Target, the 16S rRNA methyltransferase RsmD from Actinomycetota: MRIVAGSAKGTRLAPVPAGTRPMSDRAREGLFSSLGEEVEEARVLDLFAGTGAIGIEALSRGAAGALFVDPAPAAVKTIGENLRRTKLTARGTVRRVEAMRAVREGRGPFDLVLLDPPYRLEQAHLEALLQEIAGQGVVSPGGRVVLSRSTRTYMPVIPLNWQLERRLSYGDSIVFVFRIP

Starting minibinder: MPNFSKEELKKIAKEKYGNLEFEEFLEKFSETLAKDYPLPKGFKSKEEFKEYLKRMLKKYLKDWEKLR

The two are predicted to dock like this:
Amino acid sequence: MRIVAGSAKGTRLAPVPAGTRPMSDRAREGLFSSLGEEVEEARVLDLFAGTGAIGIEALSRGAAGALFVDPAPAAVKTIGENLRRTKLTARGTVRRVEAMRAVREGRGPFDLVLLDPPYRLEQAHLEALLQEIAGQGVVSPGGRVVLSRSTRTYMPVIPLNWQLERRLSYGDSIVFVFRIP
Amino acid sequence: MPNFSKEELKKIAKEKYGNLEFEEFLEKFSETLAKDYPLPKGFKSKEEFKEYLKRMLKKYLKDWEKLR
């Protein structure tokens, strides 16, 4: 797995633990090509950050900063290592907490919120998290929420005023991009 | 995508569909919305969109009996 574009283009990230399904390099390339200029100077929140690959790709492409959130100690260690490998440590902050708690802490607003939860996450739990993101003002007006899911799951019910802007398909993964008015 | 507030959904449900059982309401209102709105970019078919709308309505109008 490696960074696709920007200041860290071509940097290889640390090995991914067995059984983990990070967003592919192809899917990350497609997502960020679709986002385009919206990434420059963006404030990024990477919920369920895992290896940090998605948030680090945003930083490499010119995002102003990223908050990486994952409850797993191994993930926090891996994100730190990947920030060092990419020379982006100064723009990244890593928190070891659950996504819901991070959202309730109110560190926003963010311009780009990334969710790549494990496929086994219950749809009801995911829907509650999306409602909390909406209710806490986590996303700036005009900002975006990115959600990655398995093709084997149906689209979760989103907050009523979110606008489904894009649906990108890569193998067994679907990436949704929502614009927040 | 339809852009309703929760209060707008409650009003429509009471005024236009208040005589229906919940499952019949879900079916009829979702069908009307799927027919009346262009297929949003994130859906492969009107049927997928209709099924999403049913889940959305069910979530936001779970207290159907209070609307009657």
């Amino acid at each position: 797995m490696r960074i696709v574009a920007g200041s860290a283009k071509g940097t290889r990230l640390a090995p991914v633990p067995a059984g983990t399904r990070p967003m592919s390099d192809r899917a990350r390339e497609g997502l960020f090509s679709s986002l385009g200029e919206e990434v420059e100077e963006a404030r990024v929140l990477d919920l369920f950050a895992g290896t940090g690959a998605i948030g680090i790709e945003a930083l490499s492409r010119g995002a102003a900063g990223a908050l990486f959130v994952d409850p797993a100690p191994a993930a926090v260690k891996t994100i730190g290592e990947n920030l060092r490998r990419t020379k982006l440590t100064a723009r990244g902050t890593v928190r070891r907490v659950e996504a819901m708690r991070a959202v309730r802490e109110g560190r926003g607003p963010f311009d780009l919120v990334l969710l790549d939860p494990p496929y086994r996450l219950e749809q009801a739990h995911l829907e509650a998290l999306l409602q909390e993101i909406a209710g806490q003002g986590v996303v700036s007006p005009g900002g975006r929420v990115v959600l990655s899911r398995s093709t084997r799951t149906y689209m979760p019910v989103i907050p009523l005023n979110w606008q489904l802007e894009r649906r990108l398909s890569y193998g067994d993964s679907i990436v949704f991009v929502f614009r927040i008015p | 995508m339809p852009n309703f507030s929760k209060e707008e959904l409650k009003k429509i449900a009471k005024e236009k569909y208040g005589n229906l059982e919940f499952e019949e309401f879900l079916e009829k209102f979702s069908e009307t919305l799927a027919k009346d709105y262009p297929l949003p970019k994130g859906f492969k078919s009107k049927e997928e969109f209709k099924e999403y709308l049913k889940r959305m309505l069910k979530k936001y109008l779970k207290d159907w009996e209070k609307l009657r």

The site comprises a largely hydrophobic target loop from Tyr154 to Leu160, a strand from Gln163 to Arg167, and Gln131 on a helix. The binder has 68 residues, and below, residues numbered up to 68 are the binder's, while higher numbers are the target's. All structures and effects on binding here come from computation, not from laboratory measurement.

So if I introduce lysine in place of Tyr52, which rests against Met155 and Val157 and hydrogen-bonds to the Ile158 backbone, does binding go down?

Prediction: Yes, it drops, and the starting sequence remains the working design. No reliable binding arrangement emerges. Lysine probably cannot reproduce the ring's fit against the hydrophobic loop.

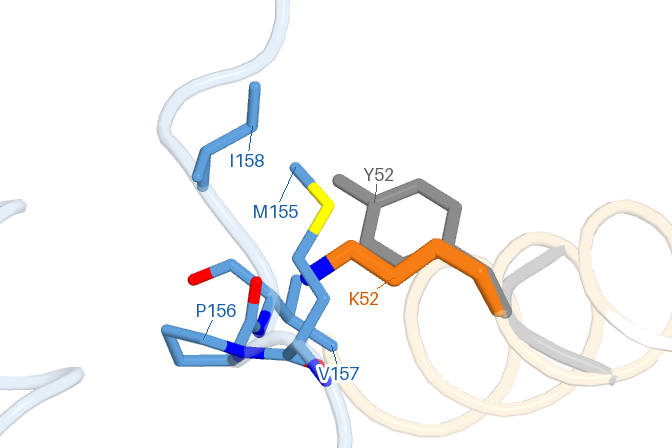
Lysine (orange) in place of Tyr52 (gray), overlaid on the earlier pose, with target residues Met155 to Ile158 (blue). Each close-up shows one of several predicted models, with close polar atoms joined by dashes; only those that persist from model to model count as bonds in the text.

In what direction, if any, would asparagine in place of Lys59 and isoleucine in place of Tyr60 move binding? On the binder's third helix, Lys59 salt-bridges Glu127 and touches Val157; Tyr60 touches Leu160 and hydrogen-bonds to Gln131 and the Ile158 backbone.

Prediction: Downward. The binder's placement becomes uncertain, perhaps because shorter side chains cannot reach those partners.

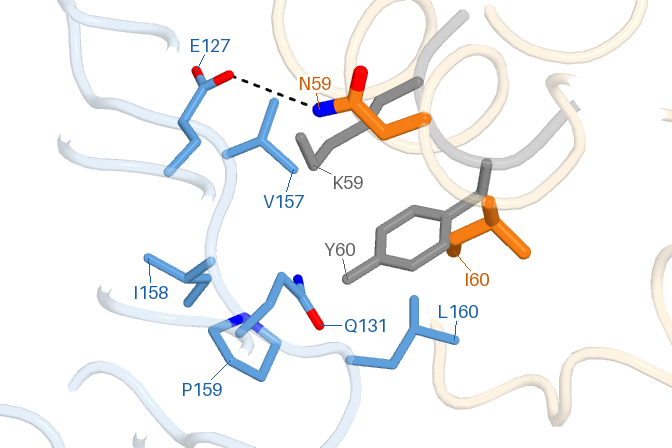
Asparagine and isoleucine in place of Lys59 and Tyr60, near target Glu127, Gln131 and Leu160.

How's binding affected by tyrosine in place of Phe43, glutamate in place of Arg55, leucine in place of Lys59 and phenylalanine in place of Tyr60? Phe43 contacts Met155 and Leu164; Arg55 lies against Tyr154 and hydrogen-bonds to the Met155 backbone.

Prediction: Negatively. No dependable complex is modelled. Lost hydrogen bonds may contribute, but the four mutations cannot be separated.

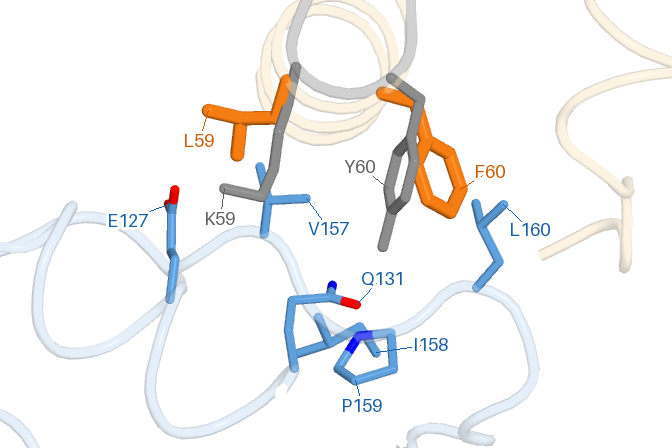
Leucine and phenylalanine in place of Lys59 and Tyr60, overlaid on the earlier pose near target Gln131 and Val157.

Does aspartate in place of Ser5, with lysine in place of Asp36, represent an improvement? Ser5 grazes Leu160, and Asp36 has no lasting target contact.

Prediction: Yes, an improvement, and both join the working design. Neither position gains contacts, although Phe4 now settles against Leu160. The contacts offer no direct explanation.

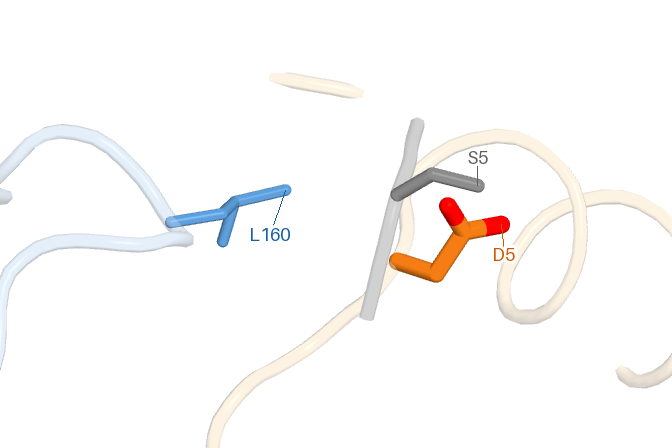
Aspartate in place of Ser5, near target Leu160.

How would you describe the change in affinity from glutamate in place of Lys44, a loop residue lying against the positively charged Arg167?

Prediction: Affinity rises, and the mutation is kept. Glu44 only brushes Arg167, so the gain likely comes from removing repulsion between like charges.

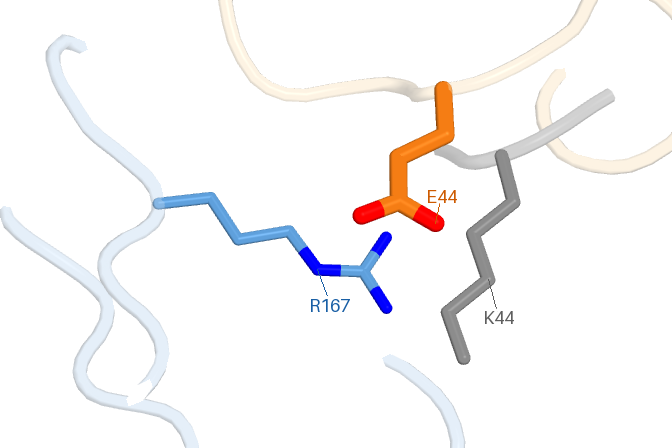
Glutamate in place of Lys44, near target Arg167.

Please excuse the basic question, but what do valine in place of Asn3, leucine in place of Phe4 and aspartate in place of Glu48 do to affinity? Asn3 skims Leu160 and Asn161, Phe4 leans on Leu160, and Glu48 salt-bridges Arg167.

Prediction: They reduce it sharply. The binder has no convincing position. Shorter aspartate may miss Arg167, and leucine may cover Leu160 less well.

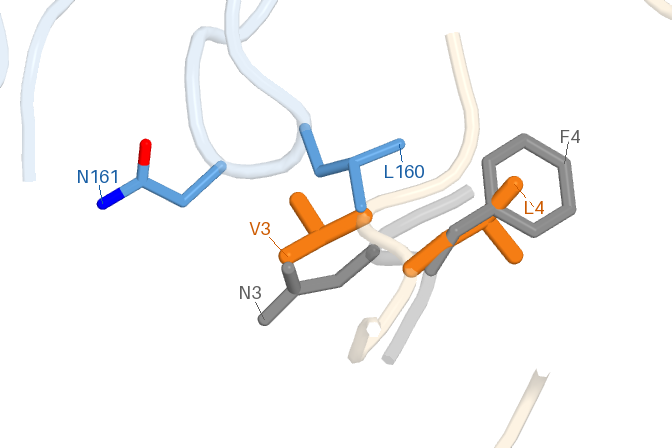
Valine and leucine in place of Asn3 and Phe4, near target Leu160 and Asn161.

So if I introduce only leucine in place of Lys59, which pairs with Glu127 and touches Val157, does binding go down?

Prediction: No, it goes up, and Leu59 is carried forward. It loses the salt bridge but retains Val157, a hydrophobic neighbor that probably suits leucine better than lysine. The earlier loss involving this mutation likely came from its companions.

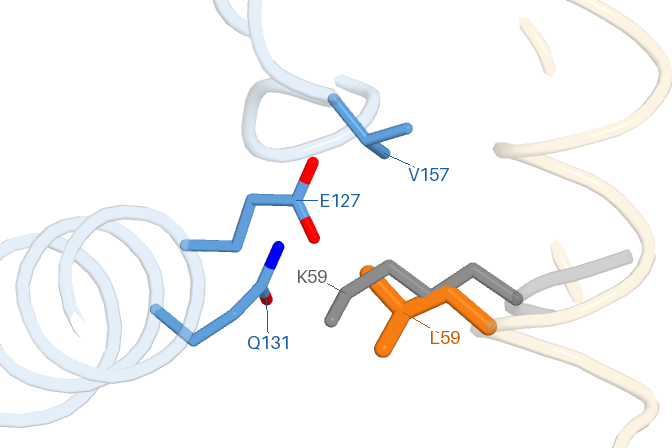
Leucine in place of Lys59, near target Glu127, Gln131 and Val157.

Which way, if any, would binding move with lysine in place of Gly42, aspartate in place of Tyr52, leucine in place of Arg55 and phenylalanine in place of Tyr60? Gly42 grazes Leu164 and Arg167; the others hydrogen-bond to the target loop's backbone, Tyr60 now at Leu160.

Prediction: Steeply downward. No trustworthy arrangement appears, plausibly because several hydrogen-bond donors disappear and aspartate brings charge to a hydrophobic patch.

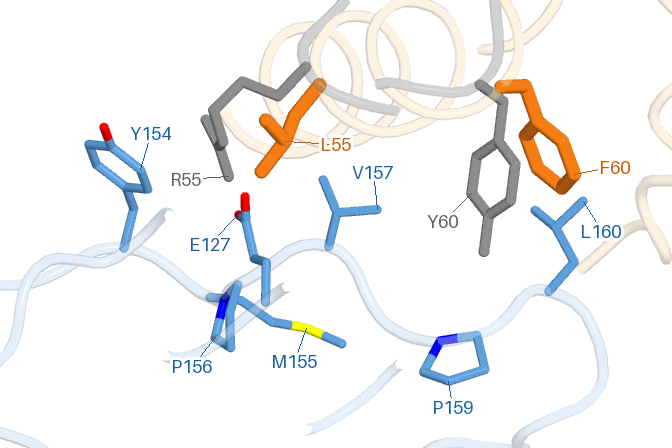
Leucine and phenylalanine in place of Arg55 and Tyr60, overlaid on the earlier pose near target Tyr154, Met155 and Leu160.

How's binding affected by glycine in place of Pro38, tyrosine in place of Lys41, aspartate in place of Arg55 and lysine in place of Leu59? Pro38 has no stable contact, Lys41 skims Leu164 and Glu165, Arg55 holds Tyr154 and Met155, and Leu59 meets Val157.

Prediction: Very negatively. Tyr41 gains strand contacts, including a hydrogen bond to the Arg167 backbone, and Lys59 regains Glu127, but Asp55 merely brushes Val157. Losing Arg55 and Leu59 may outweigh the additions.

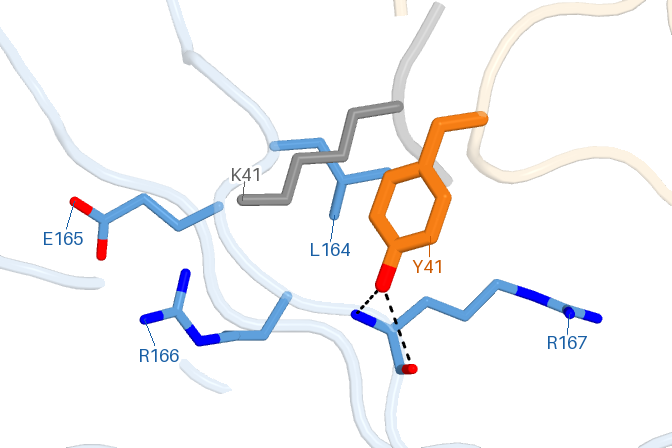
Tyrosine in place of Lys41, beside target Leu164 to Arg167.

Does tyrosine in place of Phe4, which rests on Leu160, represent an improvement?

Prediction: No, a regression. Tyr4 hardly reaches Leu160, although the binder's Leu9 now meets it. The added hydroxyl may suit this nonpolar spot poorly.

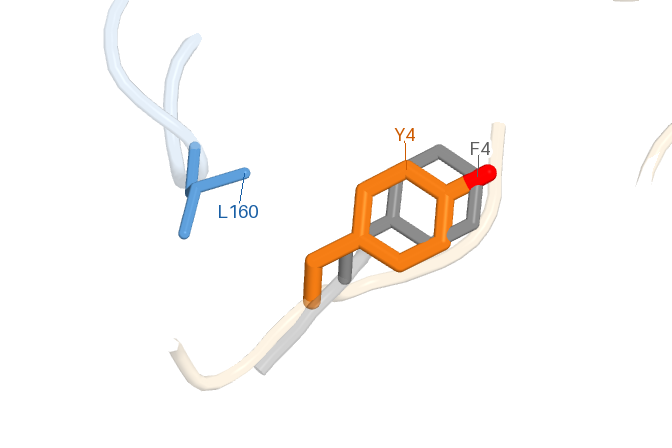
Tyrosine in place of Phe4, near target Leu160.

What change in affinity results from asparagine in place of Lys41, which lightly touches Leu164 and Glu165?

Prediction: Affinity holds about steady, and Lys41 stays. Asn41 just grazes Leu164, suggesting that neither side chain contributes much.

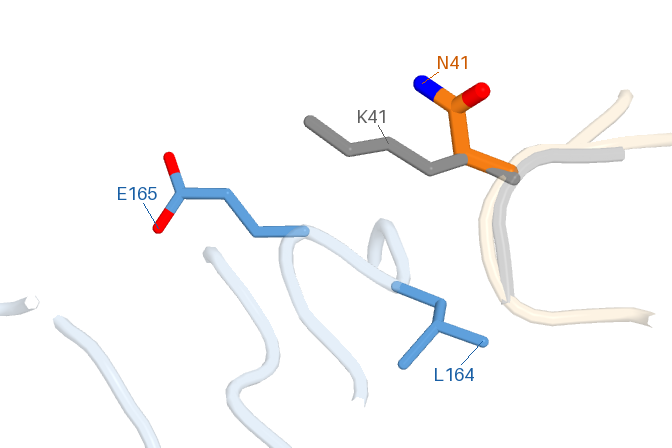
Asparagine in place of Lys41, near target Leu164 and Glu165.

Forgive the simple question, but what do alanine in place of Lys41, proline in place of Glu48 and valine in place of Leu59 do to affinity? The originals respectively skim the strand, salt-bridge Arg167 and contact Val157.

Prediction: They reduce it. Ala41 remains peripheral, Val59 retains Val157, and Pro48 loses Arg167, which pairs with Glu44 instead. Proline may also strain the third helix.

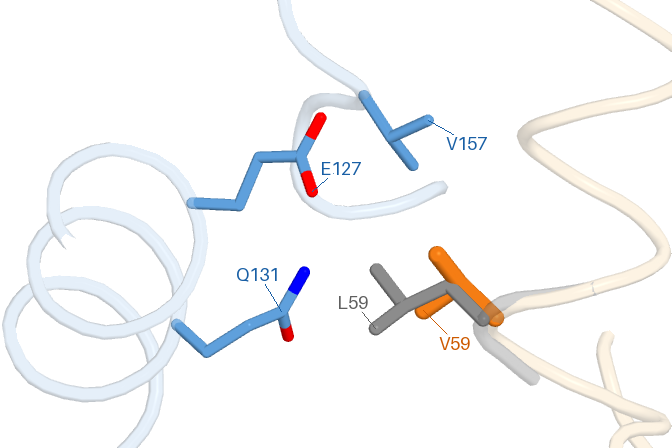
Valine in place of Leu59, near target Glu127, Gln131 and Val157.

So if I introduce leucine in place of Lys6, glutamate in place of Ile12 and phenylalanine in place of Gly42, does binding go down? Lys6 brushes Leu160, Ile12 has no persistent contact, and Gly42 scarcely meets the strand.

Prediction: No, it goes up, and all three are kept. Leu6 presses against Leu160, Phe42 covers Leu164, Arg166 and Arg167, and Glu12 stays off the interface. Added nonpolar packing probably helps, though no single mutation can take the credit.

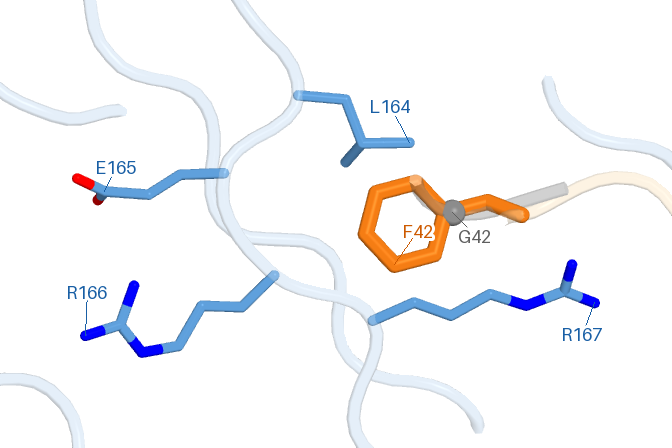
Phenylalanine in place of Gly42, beside target Leu164 to Arg167.

In what direction, if any, would lysine in place of Asn3, leucine in place of Phe42, tryptophan in place of Phe49 and alanine in place of Lys66 move binding? Of these, only Phe42, against the strand, makes substantial target contact.

Prediction: Upward, and all four enter the working design. Leu42 adds Glu165 and hydrogen-bonds through its backbone to Arg167. Met1 meets Ile158 and Leu164, and Glu44 rests on Arg167. Lys3 grazes Leu160 and Gln163, while Trp49 and Ala66 lack lasting contacts. Leucine may seat the binder's loop better, but this trial does not isolate it.

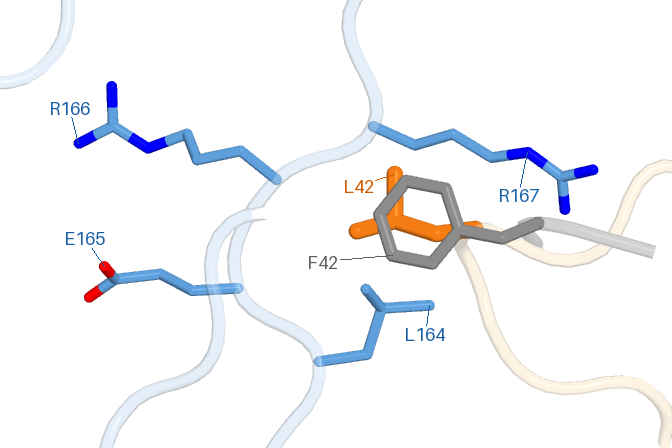
Leucine in place of Phe42, beside target Leu164 to Arg167.

How's binding affected by alanine in place of Pro2, tyrosine in place of Phe4, tyrosine in place of Glu44 and alanine in place of Leu59? Pro2 has no regular partner; the others touch Leu160, Arg167 and Val157, respectively.

Prediction: Very negatively. Both tyrosines retain those partners, but Ala59 hardly reaches Val157 and Met1 loses its contacts. Thinner packing may be responsible, and Tyr4 alone is unfavorable in an earlier trial.

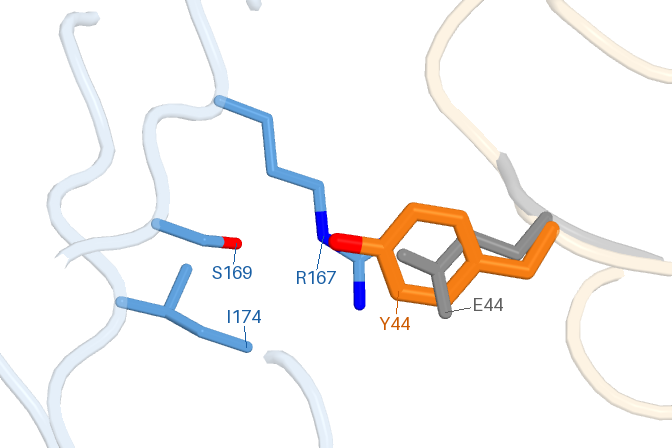
Tyrosine in place of Glu44, near target Arg167, Ser169 and Ile174.

Does valine in place of Tyr60, which touches Leu160 and hydrogen-bonds to its backbone and to Gln131, represent an improvement?

Prediction: No, a regression. Val60 still touches Leu160, but the hydrogen bonds vanish and Met1 loses Leu164. Tyrosine's reach and hydroxyl probably matter here.

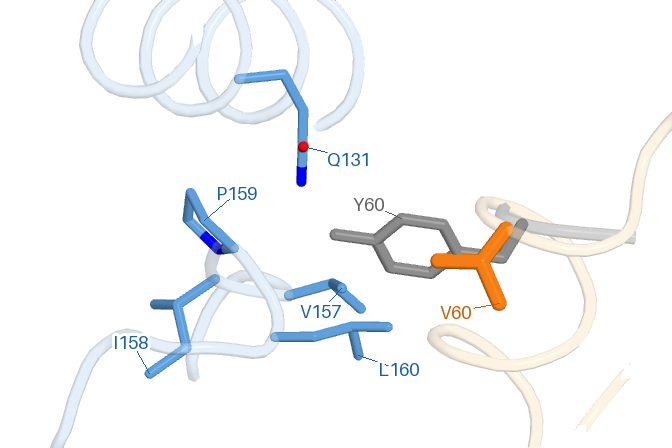
Valine in place of Tyr60, near target Gln131 and Leu160.

The best design overall, predicted to bind far better than the start and with a confidently modelled interface: MPKFDLEELKKEAKEKYGNLEFEEFLEKFSETLAKKYPLPKLFESKEEWKEYLKRMLKLYLKDWEALR

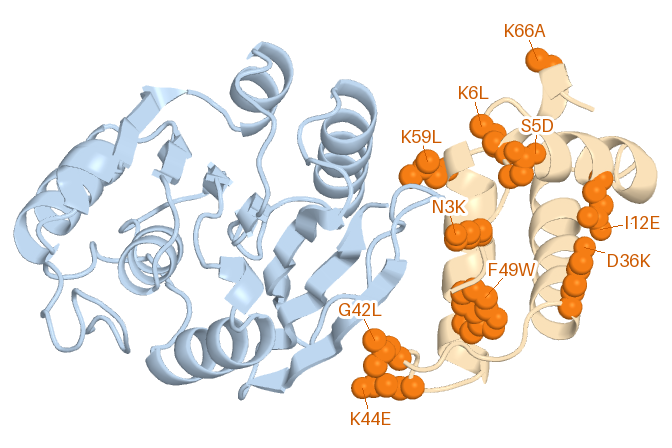
The final complex, with the target pale blue, the binder pale orange and side chains differing from the start as orange spheres.

What does this target want from a binder? The predictions favor a helix that both covers the hydrophobic loop and hydrogen-bonds to its backbone, through Tyr52, Arg55 and Tyr60. Around these they favor nonpolar side chains: Met56 and Leu59 on Val157, Phe4 and Leu6 on Leu160, Phe43 on Met155 and Leu164, Met1 on Ile158 and Leu164, and Leu42 along the strand. Near Arg167, they favor the acidic Glu44 and Glu48.

They disfavor lysine at positions 44 and 59, tyrosine at position 4, and the replacements tried for Tyr52 and Tyr60. Variants lacking Arg55 or Glu48 also fare worse, though always with other mutations present. An extra contact, even a salt bridge, does not guarantee better predicted binding.